# Designing a minibinder against DNA endonuclease V

The target is DNA endonuclease V, possibly a single domain of it.

Target sequence: MITVKDNYLPEEEFTHLYKMMMSYNVLWESSKIVDDTPENVNRNMQMVHFFYDRHAPVDKTIEILYPVLQKVQPCAMIKCKANLVMGTDRLVEHGMHIDVLDAEDRPYIKTSILYMNTCDGYTAFEDGTKVESVANRFVTFPNGLRHTGTSTTNASFRMVINFNYV

The site includes a patch around Tyr52, Pro57 and Ile62, a loop-to-strand stretch from Gln73 to Ile78, loops bearing His55, Arg106 and Tyr108, and the last residue, Val166. An 86-residue minibinder meets it with helices 1 and 4.

Starting design: EILDIILYFLNYIDDDDPELNAKIKELKEIAKENKDKEVTEEIIKQLRTAIKKIIKELSSIDSDDEIAEAFKTNAKNLLKRVDKLQ

Here is the predicted structure of the unmutated complex.
């Protein structure tokens, strides 16, 4: 079941989080988008920042996410990363995936996405459901539900924070 | 489901602290012994006690240790889920 909550954080906390994501406190790395679509072979790069990886925080930048984590109250974080996909002249939709491999059958593992900016990009699911990128929107779904993201055509970038947890 | 969540939580805690590891082992044994059983009030009491020991041990570690702080937060959230079974 896909759940969507708008205005997830209080506006002041969301605005602060956005400013921190755009600050020098958060460093971005280049990374490949998981996408085996042939026409996307030259459009499969993004920037990422890892807050939490391999079941542990990467560094103290996880602290900027405490307002989110206090609402989510995970029993075990698996991975948490921000993704930043640059704008393109036409919308690029990538291939379907699940985030935590080898755990498709564990219904207690969730994926959530906090959308950091409003744009024409979206998260697409195999059943045809699309969740548009709206600033401060939070979507939650089971790890086993295949999904993908898109680029954007009406903003410089599409930024999301992805959470995988129990 | 709660016992599966506990075992998942415990599989990925890896630390050199022998006192913490002893508490982790204690909780893991309770969960394994009861995995195929109904979760009774007695089992819930055992789980609560074992989780509180882990929280106490994690609280004695240097607060600058972000990994220990993350595990402590996770353990407190796990305790809240166990409390809802009562």
């Amino acid at each position: 079941m896909i759940t969507v909550k708008d205005n997830y954080l209080p506006e002041e906390e969301f605005t602060h989080l956005y400013k921190m994501m755009m600050s020098y406190n958060v460093l971005w790395e280049s990374s490949k988008i998981v996408d085996d679509t042939p026409e996307n072979v030259n459009r499969n790069m993004q920037m990422v920042h890892f807050f939490y990886d391999r079941h542990a925080p990467v560094d103290k930048t996880i602290e900027i996410l405490y307002p989110v984590l206090q609402k989510v109250q995970p029993c075990a974080m698996i991975k948490c990363k921000a993704n930043l996909v640059m704008g393109t002249d036409r919308l690029v939709e990538h291939g379907m995936h699940i985030d935590v491999l080898d755990a498709e059958d564990r219904p207690y593992i969730k994926t959530s996405i906090l959308y950091m900016n409003t744009c024409d990009g979206y998260t697409a699911f195999e059943d045809g459901t699309k969740v548009e990128s709206v600033a401060n929107r939070f979507v939650t779904f089971p790890n086993g539900l295949r999904h993908t993201g898109t680029s954007t055509t009406n903003a410089s970038f599409r930024m999301v924070i992805n959470f995988n947890y129990v | 489901e709660i016992l599966d969540i506990i075992l998942y939580f415990l599989n990925y805690i890896d630390d050199d602290d022998p006192e913490l590891n002893a508490k982790i082992k204690e909780l893991k044994e309770i969960a394994k012994e009861n995995k195929d059983k109904e979760v009774t009030e007695e089992i819930i009491k055992q789980l609560r006690t074992a989780i509180k020991k882990i929280i106490k041990e994690l609280s004695s570690i240097d607060s600058d240790d972000e990994i220990a702080e993350a595990f402590k937060t996770n353990a407190k959230n796990l305790l809240k889920r166990v409390d809802k079974l009562q």

All structures and binding effects here are computed, and none is measured. Each step mutates the incumbent, the best design so far.

## 1. Glu1Lys and Asn77Leu

Binder Glu1 grazes target Tyr108. Binder Asn77, in helix 4, lies against target Gln73, Pro74 and Cys75 and hydrogen-bonds to the Pro74 backbone. Replacing them with lysine and leucine is predicted to impair binding severely, and the starting design stays. No reliable pose emerges. Leucine's side chain cannot make that hydrogen bond, although the charge reversal at position 1 may also matter.

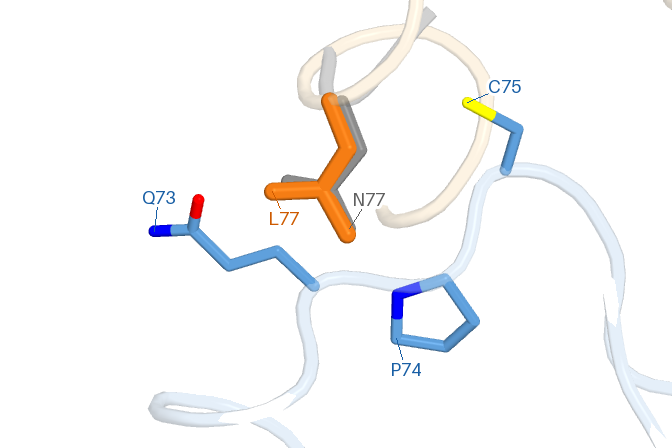
Asn77Leu overlaid on the incumbent's pose near target Gln73, Pro74 and Cys75, with the old side chain gray, the new one orange and target residues blue. Here and below, any dashes link polar atoms that lie close in one sampled model; the description keeps to bonds found in a majority of the models.

## 2. Arg81Ile

One turn along helix 4, binder Arg81 rests on target Cys75 and hydrogen-bonds to the Val166 backbone. With isoleucine, predicted affinity decreases, so arginine stays. The model cannot place this variant with confidence. A short hydrocarbon side chain presumably lacks both the reach and the donor groups for that bond.

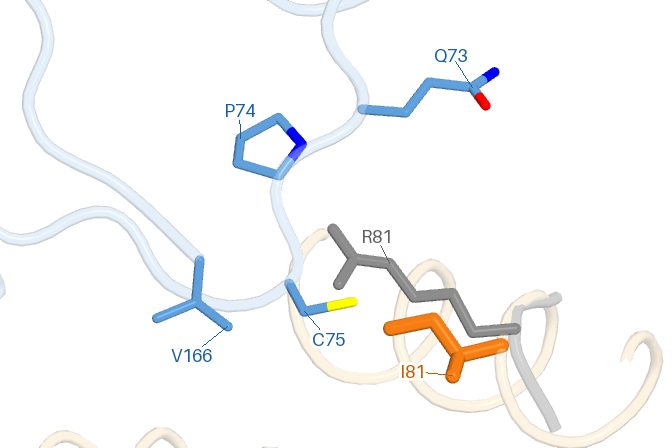
Arg81Ile overlaid on the incumbent's pose near target Cys75 and Val166.

## 3. Leu78Met

Binder Leu78, in helix 4, also touches target Cys75. Methionine leaves predicted binding about the same and is not adopted. It keeps the Cys75 contact, while binder Ile67 picks up target Ala56. The two similarly sized hydrophobic residues seem to do the same job.

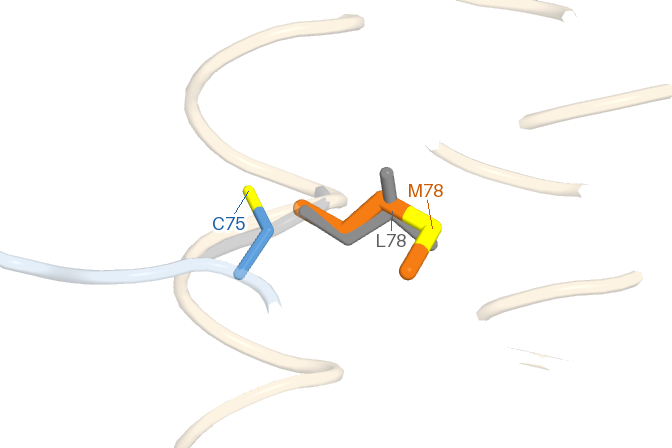
Leu78Met beside target Cys75.

## 4. Tyr12Leu, Asn74Tyr and Leu78Ile

Binder Tyr12, in helix 1, leans on target His55, while binder Asn74 and Leu78 both meet target Cys75. The three mutations together are computed to be unfavorable and are discarded. The pose is uncertain. Tyrosine may crowd position 74, and beta-branched isoleucine suits helices less well than leucine, but no single cause can be separated out.

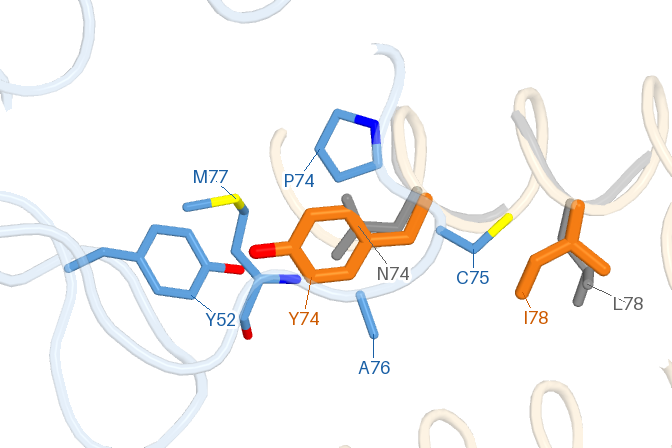
Asn74Tyr and Leu78Ile overlaid on the incumbent's pose near target Tyr52, Cys75 and Ala76.

## 5. Asn77Arg

Binder Asn77, the hydrogen-bond partner of the target's Pro74 backbone, now changes alone. By the model, the arginine variant is far less likely to bind, and it is dropped. No dependable pose is found. Arginine can donate hydrogen bonds, so the likely problem is fitting a long, charged group where a compact amide sat.

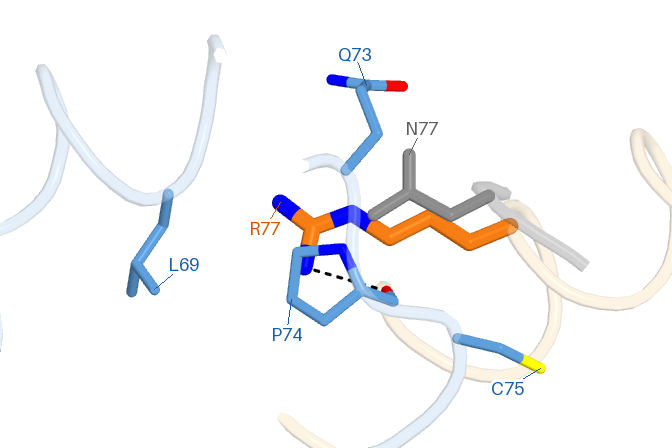
Asn77Arg near target Leu69, Gln73, Pro74 and Cys75.

## 6. Arg81Lys

Lysine preserves the charge of binder Arg81, which contacts target Cys75 and the Val166 backbone. The result is a large predicted loss, and the incumbent stands. The model settles on no convincing pose. Charge alone appears insufficient: arginine's extra reach and flat guanidinium group may be what secure the backbone bond.

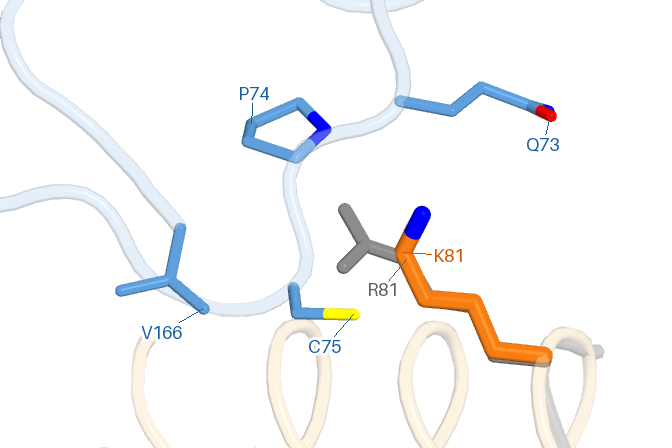
Arg81Lys near target Cys75 and Val166.

## 7. Glu66Arg, Ala70Arg and Phe71Leu

In helix 4, binder Glu66 touches target Asp59 and Lys60, binder Ala70 sits on target Tyr52 and Pro57, and binder Phe71 brushes target His55. This set is computed to be strongly unfavorable and is rejected. There is no trustworthy pose to inspect. A charge against the largely nonpolar Tyr52 and Pro57 could be costly, though any of the mutations may contribute.

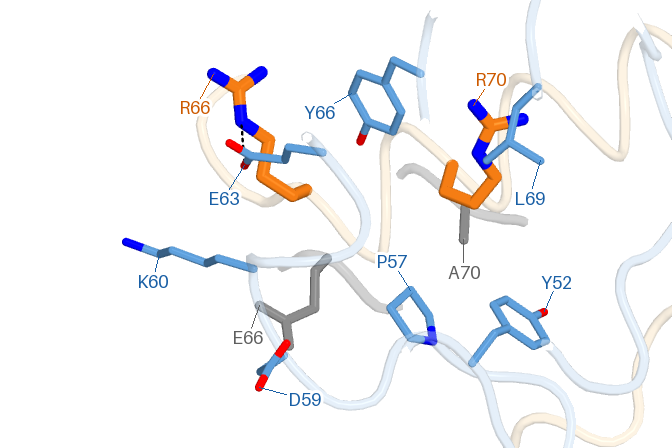
Glu66Arg and Ala70Arg near target Tyr52, Pro57, Asp59 and Lys60.

## 8. Tyr12Asn and Arg81Val

Binder Tyr12 contacts target His55, and binder Arg81 reaches target Cys75 and Val166. With asparagine and valine in their places, predicted affinity decreases sharply, and neither is kept. The binder's placement is unresolved. Losing arginine could explain this, given steps 2 and 6, so little can be concluded about Asn12.

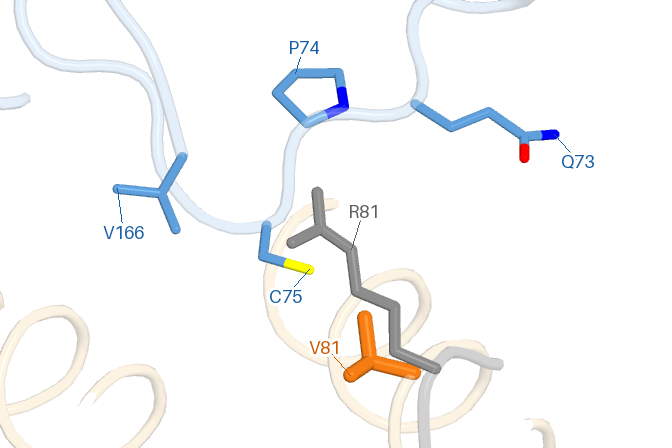
Arg81Val overlaid on the incumbent's pose near target Cys75 and Val166.

## 9. Glu66Ile and Ala70Met

Binder Glu66 lies by target Asp59 and Lys60, and binder Ala70 by target Tyr52 and Pro57. Isoleucine and methionine are predicted to improve binding, and this variant becomes the incumbent. Ile66 now meets target Ile62 and Glu63, and Met70 meets target Tyr52 and Ile62, although binder Asn77 loses its packing against Pro74. The pair probably buries more nonpolar surface around Ile62, and their separate contributions are unknown.

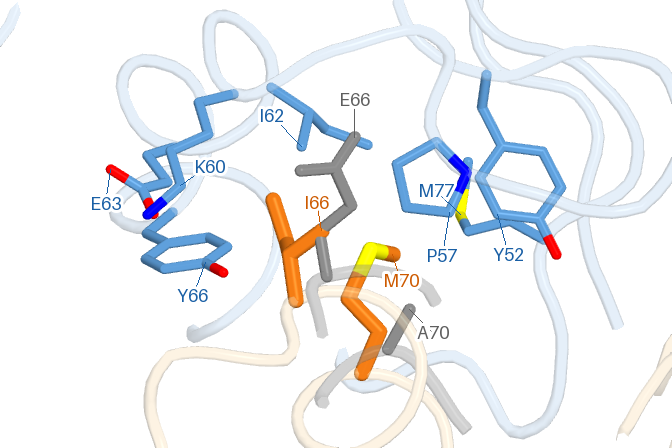
Glu66Ile and Ala70Met near target Tyr52, Pro57, Ile62 and Glu63.

## 10. Phe9His, Tyr12Phe and Ile67Glu

In helix 1, binder Phe9 only skims target Cys75 and Ala76, and Tyr12 touches target His55. In helix 4, binder Ile67 rests on target Pro57. The combination gives a predicted gain, and all three mutations carry forward.

His9 reaches target Tyr108 and Val166, Phe12 has no consistent partner, and Glu67 stays on Pro57. Binder Asn11 gains a hydrogen bond to His55, while binder Ile5 leaves Cys75 and binder Tyr8 leaves target Ile78 and Ile109. With such mixed changes, the contacts offer no clear explanation.

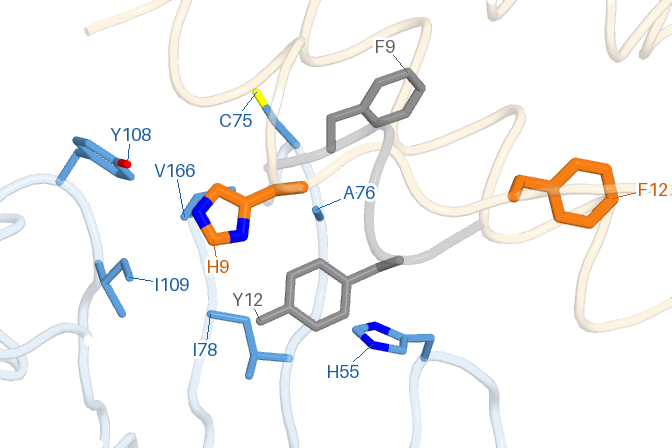
Phe9His and Tyr12Phe near target His55, Cys75, Tyr108 and Val166.

## 11. Arg81Asn

Binder Arg81 still lies on target Cys75 and bonds to the Val166 backbone. Asparagine is computed to be unfavorable and is not retained. It makes only glancing contact with Cys75, and the hydrogen bond is gone. Although polar, it is probably too short to span the gap.

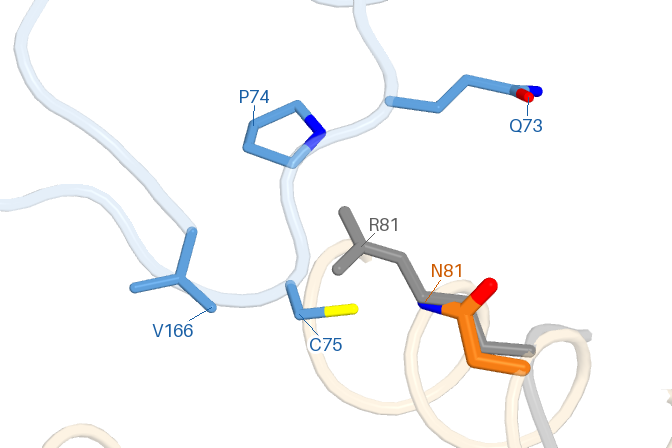
Arg81Asn near target Cys75 and Val166.

## 12. Leu78Asn and Arg81Tyr

Binder Leu78 and Arg81 both cover target Cys75, with Arg81 also bonding to Val166. The double mutant is much less likely to bind, by the model, and is set aside. No credible pose results. It probably sacrifices both nonpolar packing and arginine's hydrogen bond, in unknown proportions.

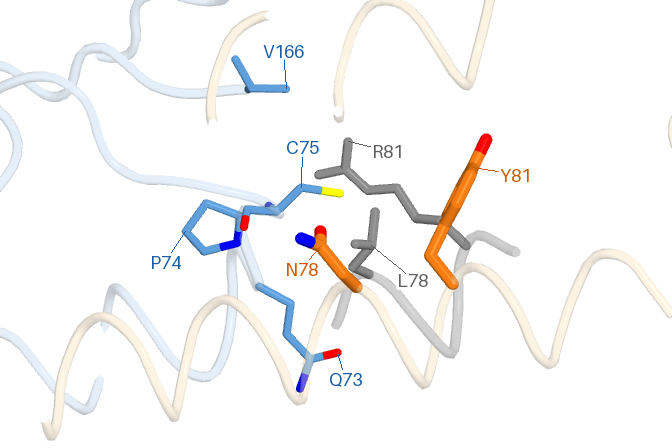
Leu78Asn and Arg81Tyr near target Cys75 and Val166.

## 13. Phe12His

Binder Phe12 has no stable contact with the target. With histidine, predicted affinity increases, giving a new incumbent. His12 settles against target His55, and binder Tyr8 gains contacts with target His55, Ile78 and Ala103. Meanwhile, binder Asn11 lets go of His55 and binder His9 of Val166. The smaller, polar ring may suit His55 better and let Tyr8 seat more fully.

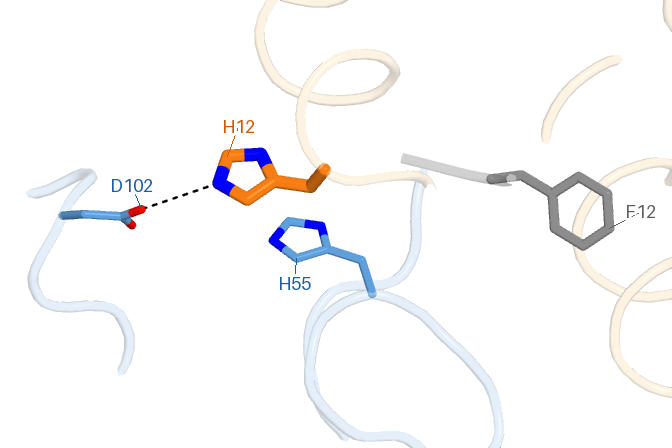
Phe12His near target His55 and Asp102, with the old binder overlaid on the new pose.

## 14. Glu1Leu and Met70Asp

Binder Glu1 now rests on target Tyr108, and binder Met70 on target Tyr52, Pro57 and Ile62. Leucine and aspartate bring a large predicted loss, leaving the incumbent unchanged. The model finds no secure placement. Burying a carboxylate on that nonpolar patch is a plausible cause, consistent with step 7, but Leu1 is not tested alone.

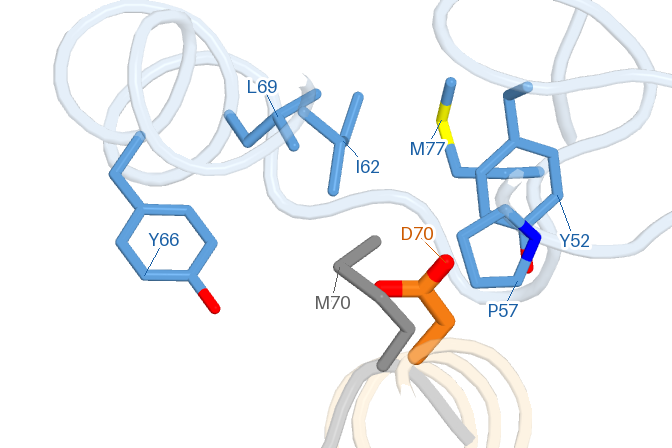
Met70Asp overlaid on the incumbent's pose near target Tyr52, Pro57 and Ile62.

## 15. Asn74Gly

Binder Asn74 sits against target Cys75 and Ala76. Glycine is predicted to impair binding, so asparagine remains. Gly74 scarcely reaches target Pro74 and Cys75. Binder Tyr8 gains target Tyr108 and binder Asn77 bonds to the Gln73 backbone, but binder Asp4 loses its salt bridge to Arg106 and hydrogen bond to Tyr108. Binder Asp64 also loses its backbone bond to Lys60. Glycine probably leaves a gap and loosens helix 4.

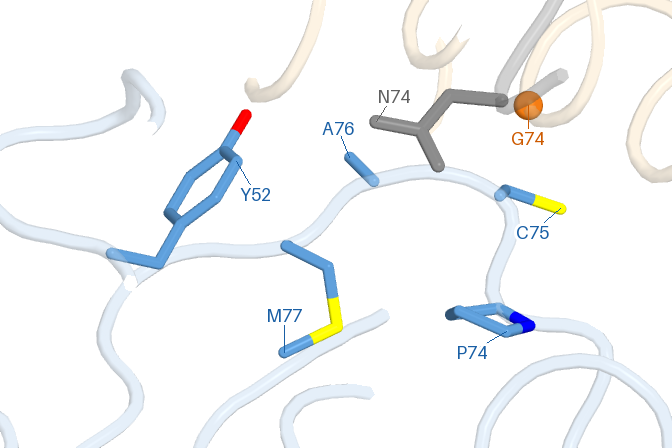
Asn74Gly near target Pro74, Cys75 and Ala76.

## 16. Glu1Met and His9Ile

Binder Glu1 contacts target Tyr108, and binder His9 contacts target Ala76. By the model, methionine and isoleucine make the design more likely to bind, and both are kept. Met1 stays on Tyr108, while Ile9 spans target Cys75, Ala76 and Val166. Binder Tyr8 gains Tyr108 and Val166 but gives up Ala103, and binder Asp64 and Ile66 part from target Lys60. Better nonpolar packing is a likely reason, though neither mutation can take sole credit.

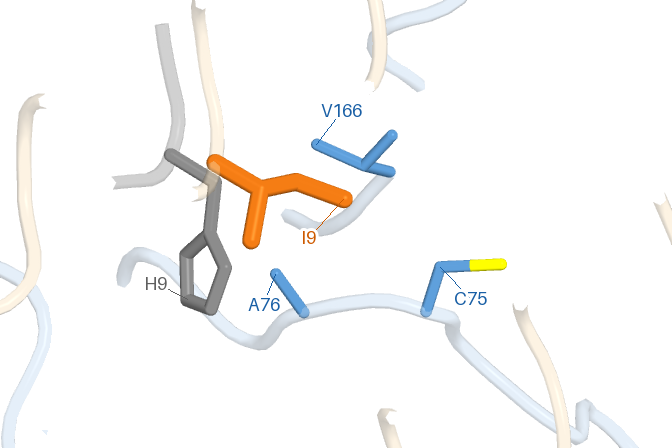
His9Ile near target Cys75, Ala76 and Val166.

## What this target wants

The design from step 16 is the best overall, with a confidently modelled interface and a large predicted gain over the start. It carries Glu1Met, Phe9Ile, Tyr12His, Glu66Ile, Ile67Glu and Ala70Met.

Final design: MILDIILYILNHIDDDDPELNAKIKELKEIAKENKDKEVTEEIIKQLRTAIKKIIKELSSIDSDDIEAEMFKTNAKNLLKRVDKLQ

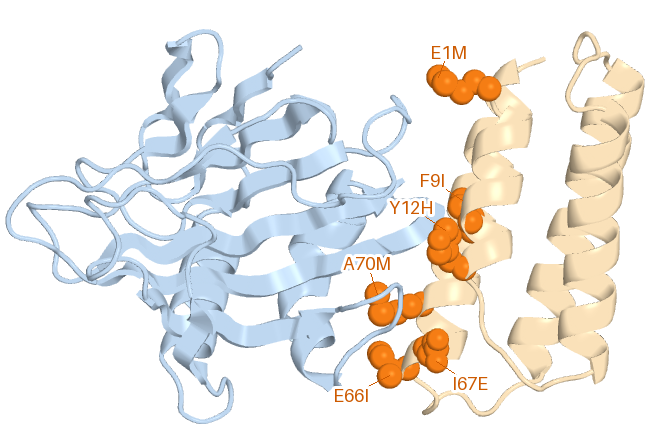
The final complex, with the target pale blue, the binder pale orange and side chains that differ from the start as orange spheres.

On binder helix 4, the predictions favor Arg81 and Asn77, which hydrogen-bond to the target backbone at Val166 and Pro74. They also favor compact Asn74 and a leucine or methionine at 78 against target Cys75. Nonpolar Ile66 and Met70, introduced together, suit the patch of target Tyr52, Pro57 and Ile62.

On helix 1, they favor histidine over phenylalanine at 12, beside target His55. Ile9 against target Cys75, Ala76 and Val166 is favored together with Met1 on Tyr108. Binder Tyr8 packs broadly between target His55 and Val166, Ile5 touches Tyr108 and Val166, and Asp4 pairs with Arg106, but these three positions are never varied.

The predictions argue against replacing Arg81, even with lysine, replacing Asn77, or putting glycine at 74. Less firmly, because the evidence comes from combined mutations, they argue against bulk at 74, a polar residue at 78, and either charge at 70.